# Nanobody variants against a bacterial GyrI-like protein

The target is a bacterial GyrI-like small molecule binding domain-containing protein.

Target sequence: MAEQKFDFKKEFKNIYLQKTQPVIVEVPPMTYLCVDGKGNPNTTQEYKDALAILYGLSYTIKMSKMDGTQPVGYFDYVVPPLEGLWWMENGEGFDGIHITDKTRFCWTSMIGLPSFVNEGILEQAKEKLHKKNPELDLSRAHMEIMEEGLCAQIMHLGSYDDEPGTILQMKEFLEKEGYITDINEKRRHHEIYFNDPRKTAPEKLKTIIRHPVRKV

Starting nanobody, numbered sequentially along the chain: QVQLVESGGALVQPGGSLRLSCAASGFFSPIDVFRWYRQAPGKEREWVAGIMLVFGDTSYEDSVKGRFTISRDDARNTVYLQMNSLKPEDTAVYYCAKADIFGRPYSKEYWGQGTQVTVSS

Modelled complex:
Amino acid sequence: MAEQKFDFKKEFKNIYLQKTQPVIVEVPPMTYLCVDGKGNPNTTQEYKDALAILYGLSYTIKMSKMDGTQPVGYFDYVVPPLEGLWWMENGEGFDGIHITDKTRFCWTSMIGLPSFVNEGILEQAKEKLHKKNPELDLSRAHMEIMEEGLCAQIMHLGSYDDEPGTILQMKEFLEKEGYITDINEKRRHHEIYFNDPRKTAPEKLKTIIRHPVRKV
Amino acid sequence: QVQLVESGGALVQPGGSLRLSCAASGFFSPIDVFRWYRQAPGKEREWVAGIMLVFGDTSYEDSVKGRFTISRDDARNTVYLQMNSLKPEDTAVYYCAKADIFGRPYSKEYWGQGTQVTVSS
């Protein structure tokens, strides 16, 4: 029998649920590997570098068993999906509908970390990855525990340009159910990407859109 | 600018083997994704296989699974498609493509010119 691996999507089913109808969720504290940045993700090398850093470090930690350097408390796991928080420069709220200038995007790109990872383990992973990819600025990566709390979410099918229609569907649901979107400088527009990069065409993209909410 | 050059296409008998090569310009990144597509006469281009370089994770279209293997050679900046047990239905122009991983992304694909594979009895 193949060894059972910890899988975030199975262990945290409600917050990774791929459902095209909107739902209310209570998001528990989650630990992330994070890289912050600014600018248009479609054109800036800063964003591409952030993704290379996140995947490079995440897989360095996951694969540490292969060379016998796995840390105390290590367990094998499936690297969870890439996620992102998005907002606009100068404190403007970003609701995913109104985009006037993508160069004003601010973002945190992130990948979930299993509970055994601490700062020491991250620093060891940085040392290993630096030897293989010295061009990556690994000082950009940090760990953060995020407490999103009460949110709404919906899975969007298709291109990112079509997200406004999906988000409006979620807003209609919120109004009907007695909730209001609570995006502010501490509670951000959140996306979770379920793409299979080895084959996914843009029209088949799957993205969870999650917004913070509060009861009215 | 990324440039991709495919090679290795040939005429082969059913049951035969070929190895296609895709030589890429530039530096491989952990997030680099390479894909093989094929297009038979009168049909739409279809995905055949893909590899994400960070851990060599591969995926295959069902009809080629077990017969085709995608691999890489980082020293030569080259991705390969080993094709075994070839069938007439595998006849197509084969294209190598490089894509960035998708995630709120710059989703640009770079393509080669293609290499002809013909499997004829």
């Amino acid at each position: 029998m193949a060894e059972q691996k910890f899988d975030f999507k199975k262990e945290f089913k409600n917050i990774y649920l791929q459902k095209t109808q909107p739902v209310i969720v209570e998001v528990p504290p989650m630990t992330y590997l994070c890289v912050d940045g600014k600018g248009n993700p479609n054109t800036t090398q800063e964003y591409k570098d952030a993704l290379a850093i996140l995947y490079g470090l995440s897989y360095t930690i996951k694969m540490s068993k292969m060379d016998g350097t796995q840390p105390v408390g290590y367990f094998d796991y499936v690297v969870p999906p890439l996620e992102g928080l998005w907002w606009m420069e100068n404190g403007e709220g970003f609701d995913g509908i109104h985009i006037t200038d993508k160069t004003r995007f601010c973002w945190t790109s992130m990948i979930g970390l299993p509970s055994f990872v601490n700062e020491g383990i991250l620093e060891q992973a940085k040392e290993k990855l630096h030897k293989k990819n010295p061009e990556l600025d690994l000082s950009r990566a940090h760990m953060e525990i995020m407490e999103e709390g009460l949110c709404a979410q919906i899975m969007h099918l298709g291109s990112y340009d079509d997200e406004p229609g999906t988000i409006l569907q979620m807003k209609e649901f919120l109004e009907k159910e007695g909730y209001i979107t609570d995006i502010n400088e501490k509670r951000r527009h959140h996306e979770i990407y379920f793409n299979d990069p080895r084959k996914t065409a843009p029209e088949k993209l799957k993205t969870i859109i999650r917004h913070p909410v509060r009861k009215v | 600018q990324v440039q991709l050059v495919e090679s290795g296409g040939a005429l082969v008998q059913p049951g035969g083997s070929l190895r296609l090569s895709c030589a890429a310009s530039g530096f491989f990144s952990p997030i680099d994704v390479f894909r093989w597509y094929r297009q038979a006469p009168g049909k739409e281009r279809e995905w055949v296989a893909g590899i994400m370089l960070v851990f060599g994770d591969t995926s295959y279209e069902d009809s080629v699974k077990g017969r085709f293997t995608i691999s890489r050679d980082d020293a030569r900046n080259t991705v390969y498609l080993q094709m075994n047990s070839l069938k007439p239905e595998d006849t197509a122009v084969y294209y190598c493509a490089k894509a960035d991983i998708f995630g709120r992304p710059y989703s640009k694909e770079y393509w080669g010119q293609g290499t002809q594979v013909t499997v004829s009895s």

Every structure and binding effect described here is a computed prediction, not an experimental measurement.

## CDR2 and CDR3

What happens when the nanobody takes G50S and F55M together in CDR2? The variant scores far below the starting design, which remains the current lead. Originally, G50 just grazes target R198 and F55 rests against target Y59. With both mutated, the nanobody has no reliable predicted placement, and neither mutation can be blamed alone.

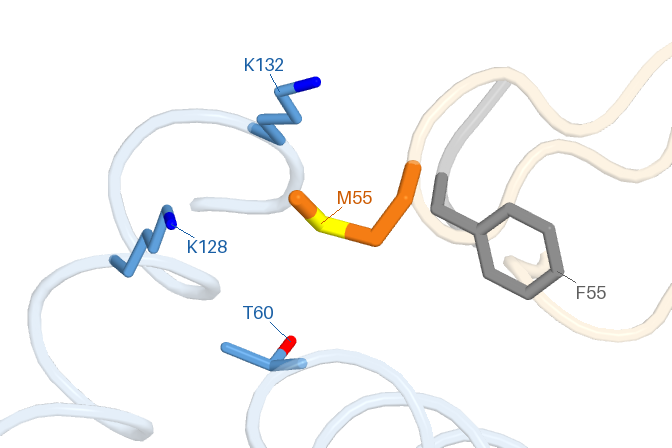
F55M near target T60, K128 and K132, with the old binder overlaid on the new pose, the old side chain gray, the new one orange and target residues blue. Here and below, any dashes link polar atoms that lie close in one sampled model; the discussion ignores those that don't recur across predictions.

How does G50K fare alongside I101L in CDR3? This pair scores far below the current lead. Binder I101 lies against target P197 beforehand, but the new complex is too uncertain to interpret. Lysine at 50 may crowd and repel target R198, though the leucine could also contribute.

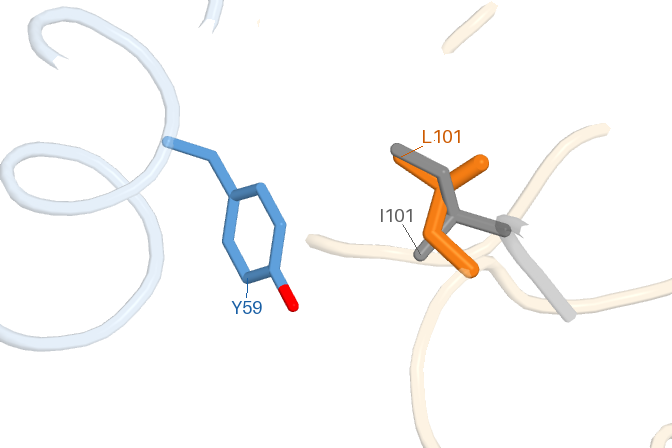
I101L near target Y59, with the old binder overlaid on the new pose.

What does G103K do in CDR3? It scores about level with the current lead and is not kept. The glycine skims target Y47, L82, Y160, Y193 and N195, whereas the lysine leans on target N42. Binder Y106 loses its own contact with N42, so gain and loss may cancel.

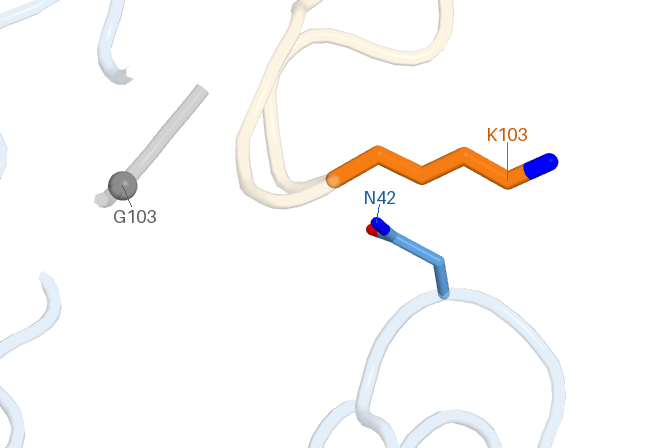
G103K beside target N42, with the old binder overlaid on the new pose.

What comes of S59F in CDR2? The variant scores far below the current lead. The small serine sits against target R198, and with phenylalanine no dependable binding arrangement emerges. The ring probably lacks room beside that arginine, which binder R35, W47, D57 and T58 also engage.

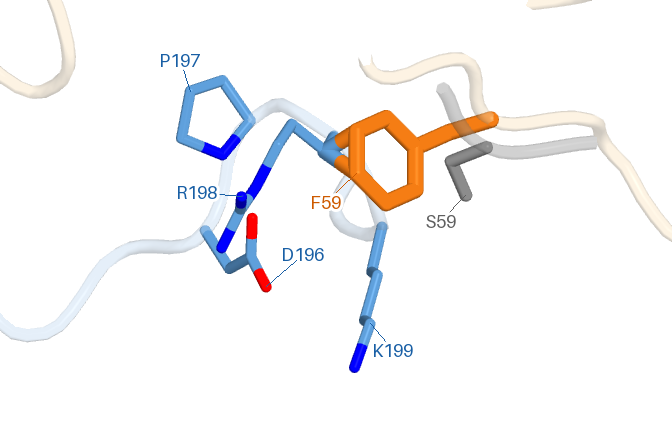
S59F beside target D196, P197, R198 and K199.

How does the design respond to F55N in CDR2? It scores far above the starting design and becomes the current lead. Asparagine keeps the contact that phenylalanine makes with target Y59 and adds a hydrogen bond to it. Elsewhere, binder P30 gains target G56, and binder M52 gains target P197 and R198. A compact amide may suit the tyrosine's polar hydroxyl while letting the neighboring loops settle closer.

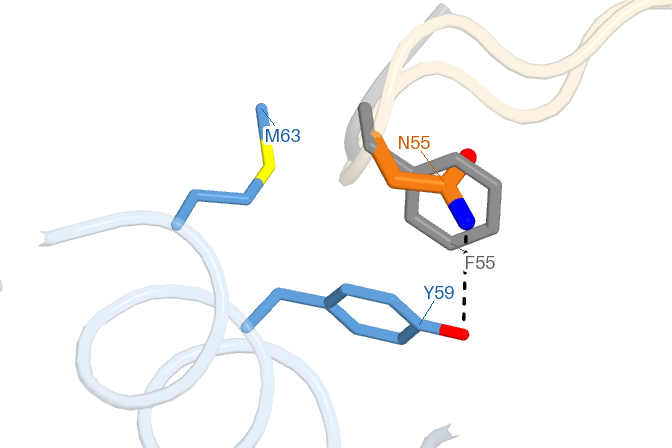
F55N with target Y59 and M63.

## CDR1 and CDR3

What follows from P30I in CDR1 with D100E in CDR3? The pair scores above the current lead, and both mutations are carried forward. Isoleucine retains the proline's contacts with target A52, G56 and N133 and trades target L136 for Y55. Glutamate preserves the salt bridge to target K48 and, being longer, also lies along that lysine. Either could improve the fit to this helical surface, and their contributions are not separated.

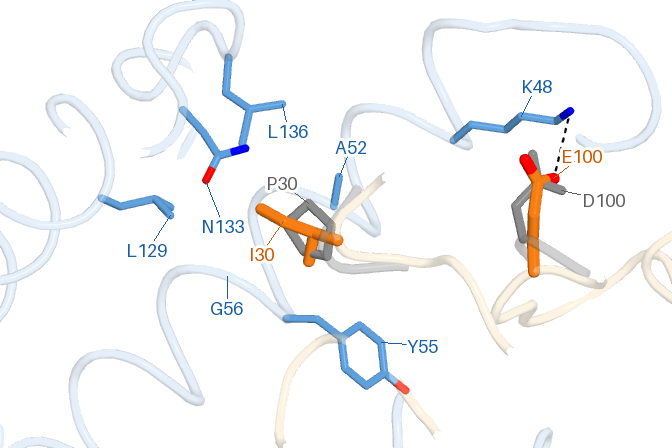
P30I and D100E among target K48, A52, Y55, G56, N133 and L136.

Where do I30G and R104N leave the design? It scores far below the current lead, with no trustworthy model of the complex. Glycine removes the side chain resting on the target helices. Asparagine replaces an arginine that reaches among target W86, Y160 and Y193 and forms salt bridges with target E163 and E191. Either loss could plausibly be costly.

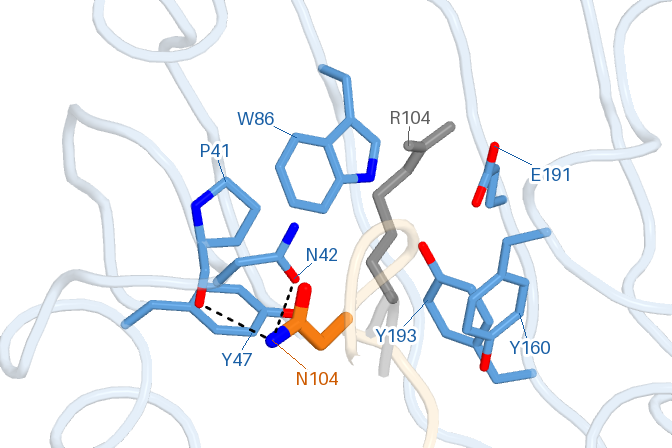
R104N with target Y47, W86, Y160, E191 and Y193.

What is the effect of P105M in CDR3? The variant scores about the same as the current lead, so proline stays. Proline touches target P41, N42 and Y47, while methionine meets target Y47, K48 and L51. Binder I31 and F102 pick up target Y55 as I101 loses it, and binder I30 leaves target A52. The packing seems to be redistributed with no net benefit.

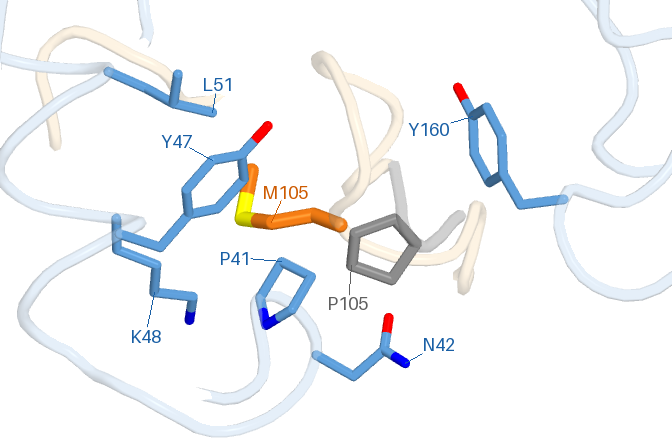
P105M among target P41, N42, Y47, K48 and L51.

## The base of CDR2 and the flank of CDR3

How does G50D compare? It scores far below the current lead, and the nanobody can no longer be placed with confidence. An acid near target R198 might look attractive, but this mutation alone is enough for the drop. Together with the serine and lysine variants, it suggests that position 50 has little room for a side chain.

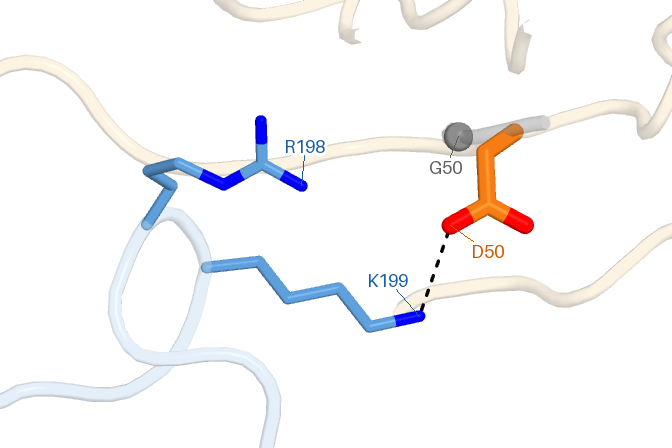
G50D beside target R198 and K199.

What about G50I combined with Y106G in CDR3? The combination scores far below the current lead and yields no credible pose. Glycine removes the ring that meets target P202, while isoleucine adds branched bulk near target R198. Crowding would fit the other variants at position 50, although the missing tyrosine may matter too.

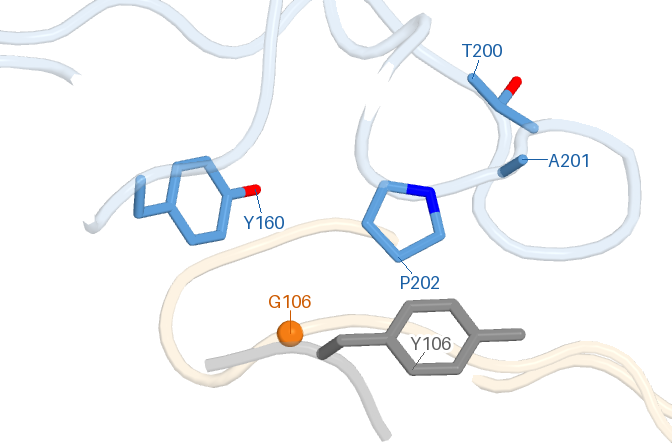
Y106G with target Y160, T200, A201 and P202.

What does P105A bring to CDR3? This variant scores above the current lead and takes its place. Alanine keeps the contact with target Y47 but gives up target P41 and N42. Binder R104 now presses against target E191, and binder Y106 leaves target P202 and forms a backbone hydrogen bond with target N42. Since methionine brings no gain here, the benefit may come from removing proline's rigid ring while keeping the side chain small.

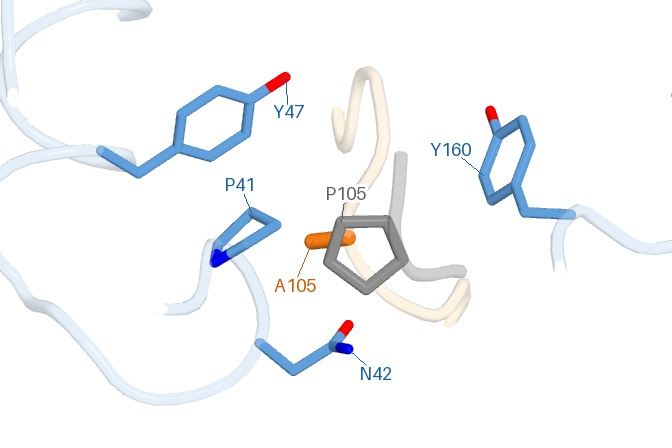
P105A with target P41, N42, Y47 and Y160.

## Contacts across the CDR loops

How do I31V in CDR1 and N55I in CDR2 play out? Together they score far below the current lead. The shorter valine still meets target L51 and A52 but no longer reaches K48. Isoleucine stays against target Y59, without asparagine's polar amide. Among other rearrangements, binder Y37 loses its hydrogen bond to target T200. Lost reach, lost polarity or both could be responsible.

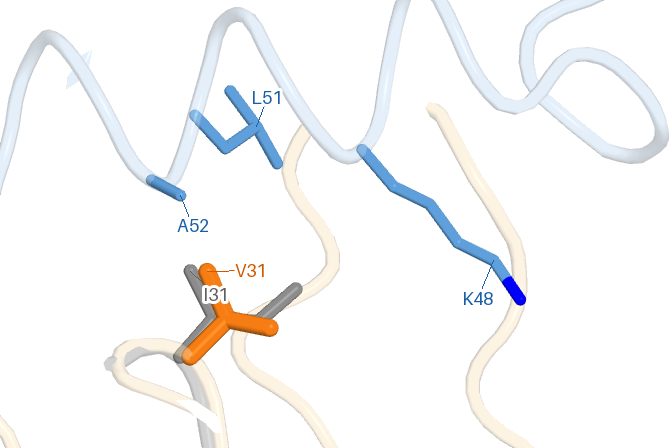
I31V beside target K48, L51 and A52.

What happens with V33Y in CDR1 and I101F in CDR3? The variant scores far below the current lead. Both original side chains rest on target P197, with I101 also touching target Y55. The new tyrosine meets target R198 and K199 instead, and the phenylalanine adds target L51, D196 and R198. The nanobody shifts, and its R35 loses a hydrogen bond to the backbone of target P197. The combined bulk appears to displace an arrangement that already fits.

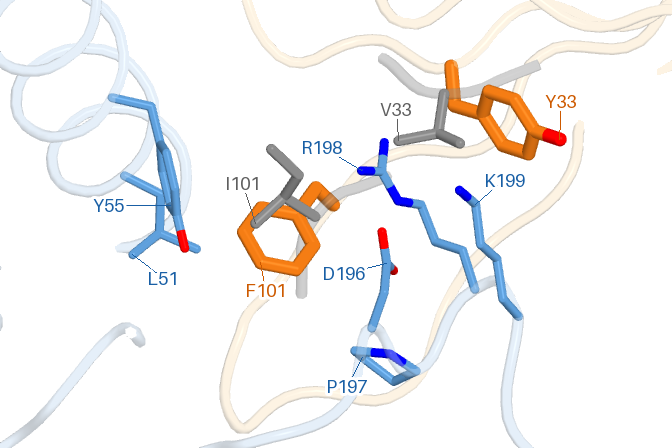
V33Y and I101F with target L51, Y55 and D196 through K199.

How does CDR3 take I101V with Y106N? The pair scores on a par with the current lead and is not adopted. Valine keeps the contacts with target Y55 and P197, and asparagine keeps both the packing and the backbone hydrogen bond with target N42. A backbone bond needs no aromatic ring, which may explain the tolerance.

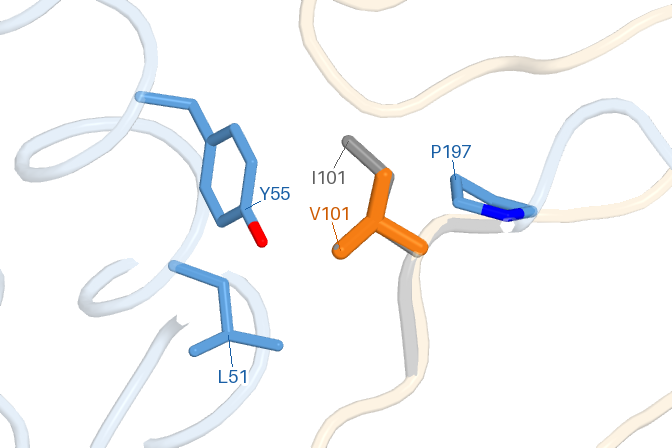
I101V with target L51, Y55 and P197.

What results from M52Y in CDR2? It scores far below the current lead. Tyrosine touches target P197 and R198 just as methionine does, so its own partners do not explain the drop. Farther off, binder R35 gains hydrogen bonds to that target loop, but I30 loses target G56 and N133, and I31 trades target K48 for Y55. The stiff ring may disturb how CDR1 sits on the helices.

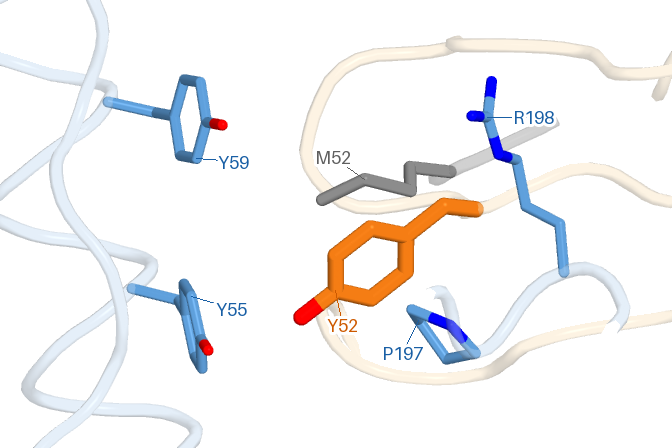
M52Y among target Y55, Y59, P197 and R198.

How does N55I fare when paired with R104Y? This variant scores far below the current lead. Binder position 55 still touches target Y59. The new tyrosine retains the arginine's contacts with target P41, W86 and Y160, but the salt bridges to target E163 and E191 disappear. Lost charge pairing is a plausible cause, yet N55I also occurs in another low-scoring variant and may share the responsibility.

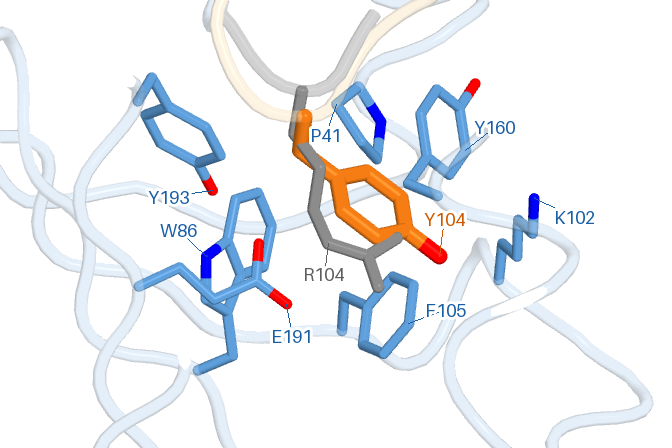
R104Y with target P41, W86, F105, Y160, E191 and Y193.

## The whole interface

The best design overall carries P30I, F55N, D100E and P105A. It scores far above the starting design, and its interface is predicted with confidence.

Its sequence: QVQLVESGGALVQPGGSLRLSCAASGFFSIIDVFRWYRQAPGKEREWVAGIMLVNGDTSYEDSVKGRFTISRDDARNTVYLQMNSLKPEDTAVYYCAKAEIFGRAYSKEYWGQGTQVTVSS

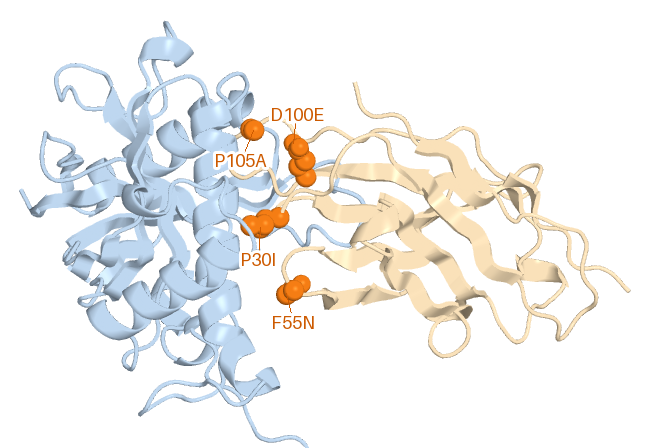
The final complex, with the target pale blue, the binder pale orange and the side chains that differ from the start as orange spheres.

What does this target want from a binder? Along the target helices, the predictions favor branched hydrophobic side chains at binder positions 30 and 31, an acid at 100 to pair with target K48, and asparagine at 55 beside target Y59. That asparagine gives the clearest single gain, although its hydrogen bond does not persist in the final model.

In CDR3, they favor arginine at 104, whose long cationic side chain can lie among the target's aromatic rings and reach its E163 and E191. That preference rests on contacts and paired mutations only. Alanine is preferred at binder position 105, while valine at 101 with asparagine at 106 is tolerated.

Around the target loop from P197 to T200, the modelled nanobody makes hydrogen bonds through R35, Y37, W47 and T58. Here the predictions favor glycine at binder position 50, a small serine at 59, flexible methionine at 52 and modest aliphatic side chains at 33 and 101. They argue against adding a side chain at 50 or new aromatic bulk beside this loop.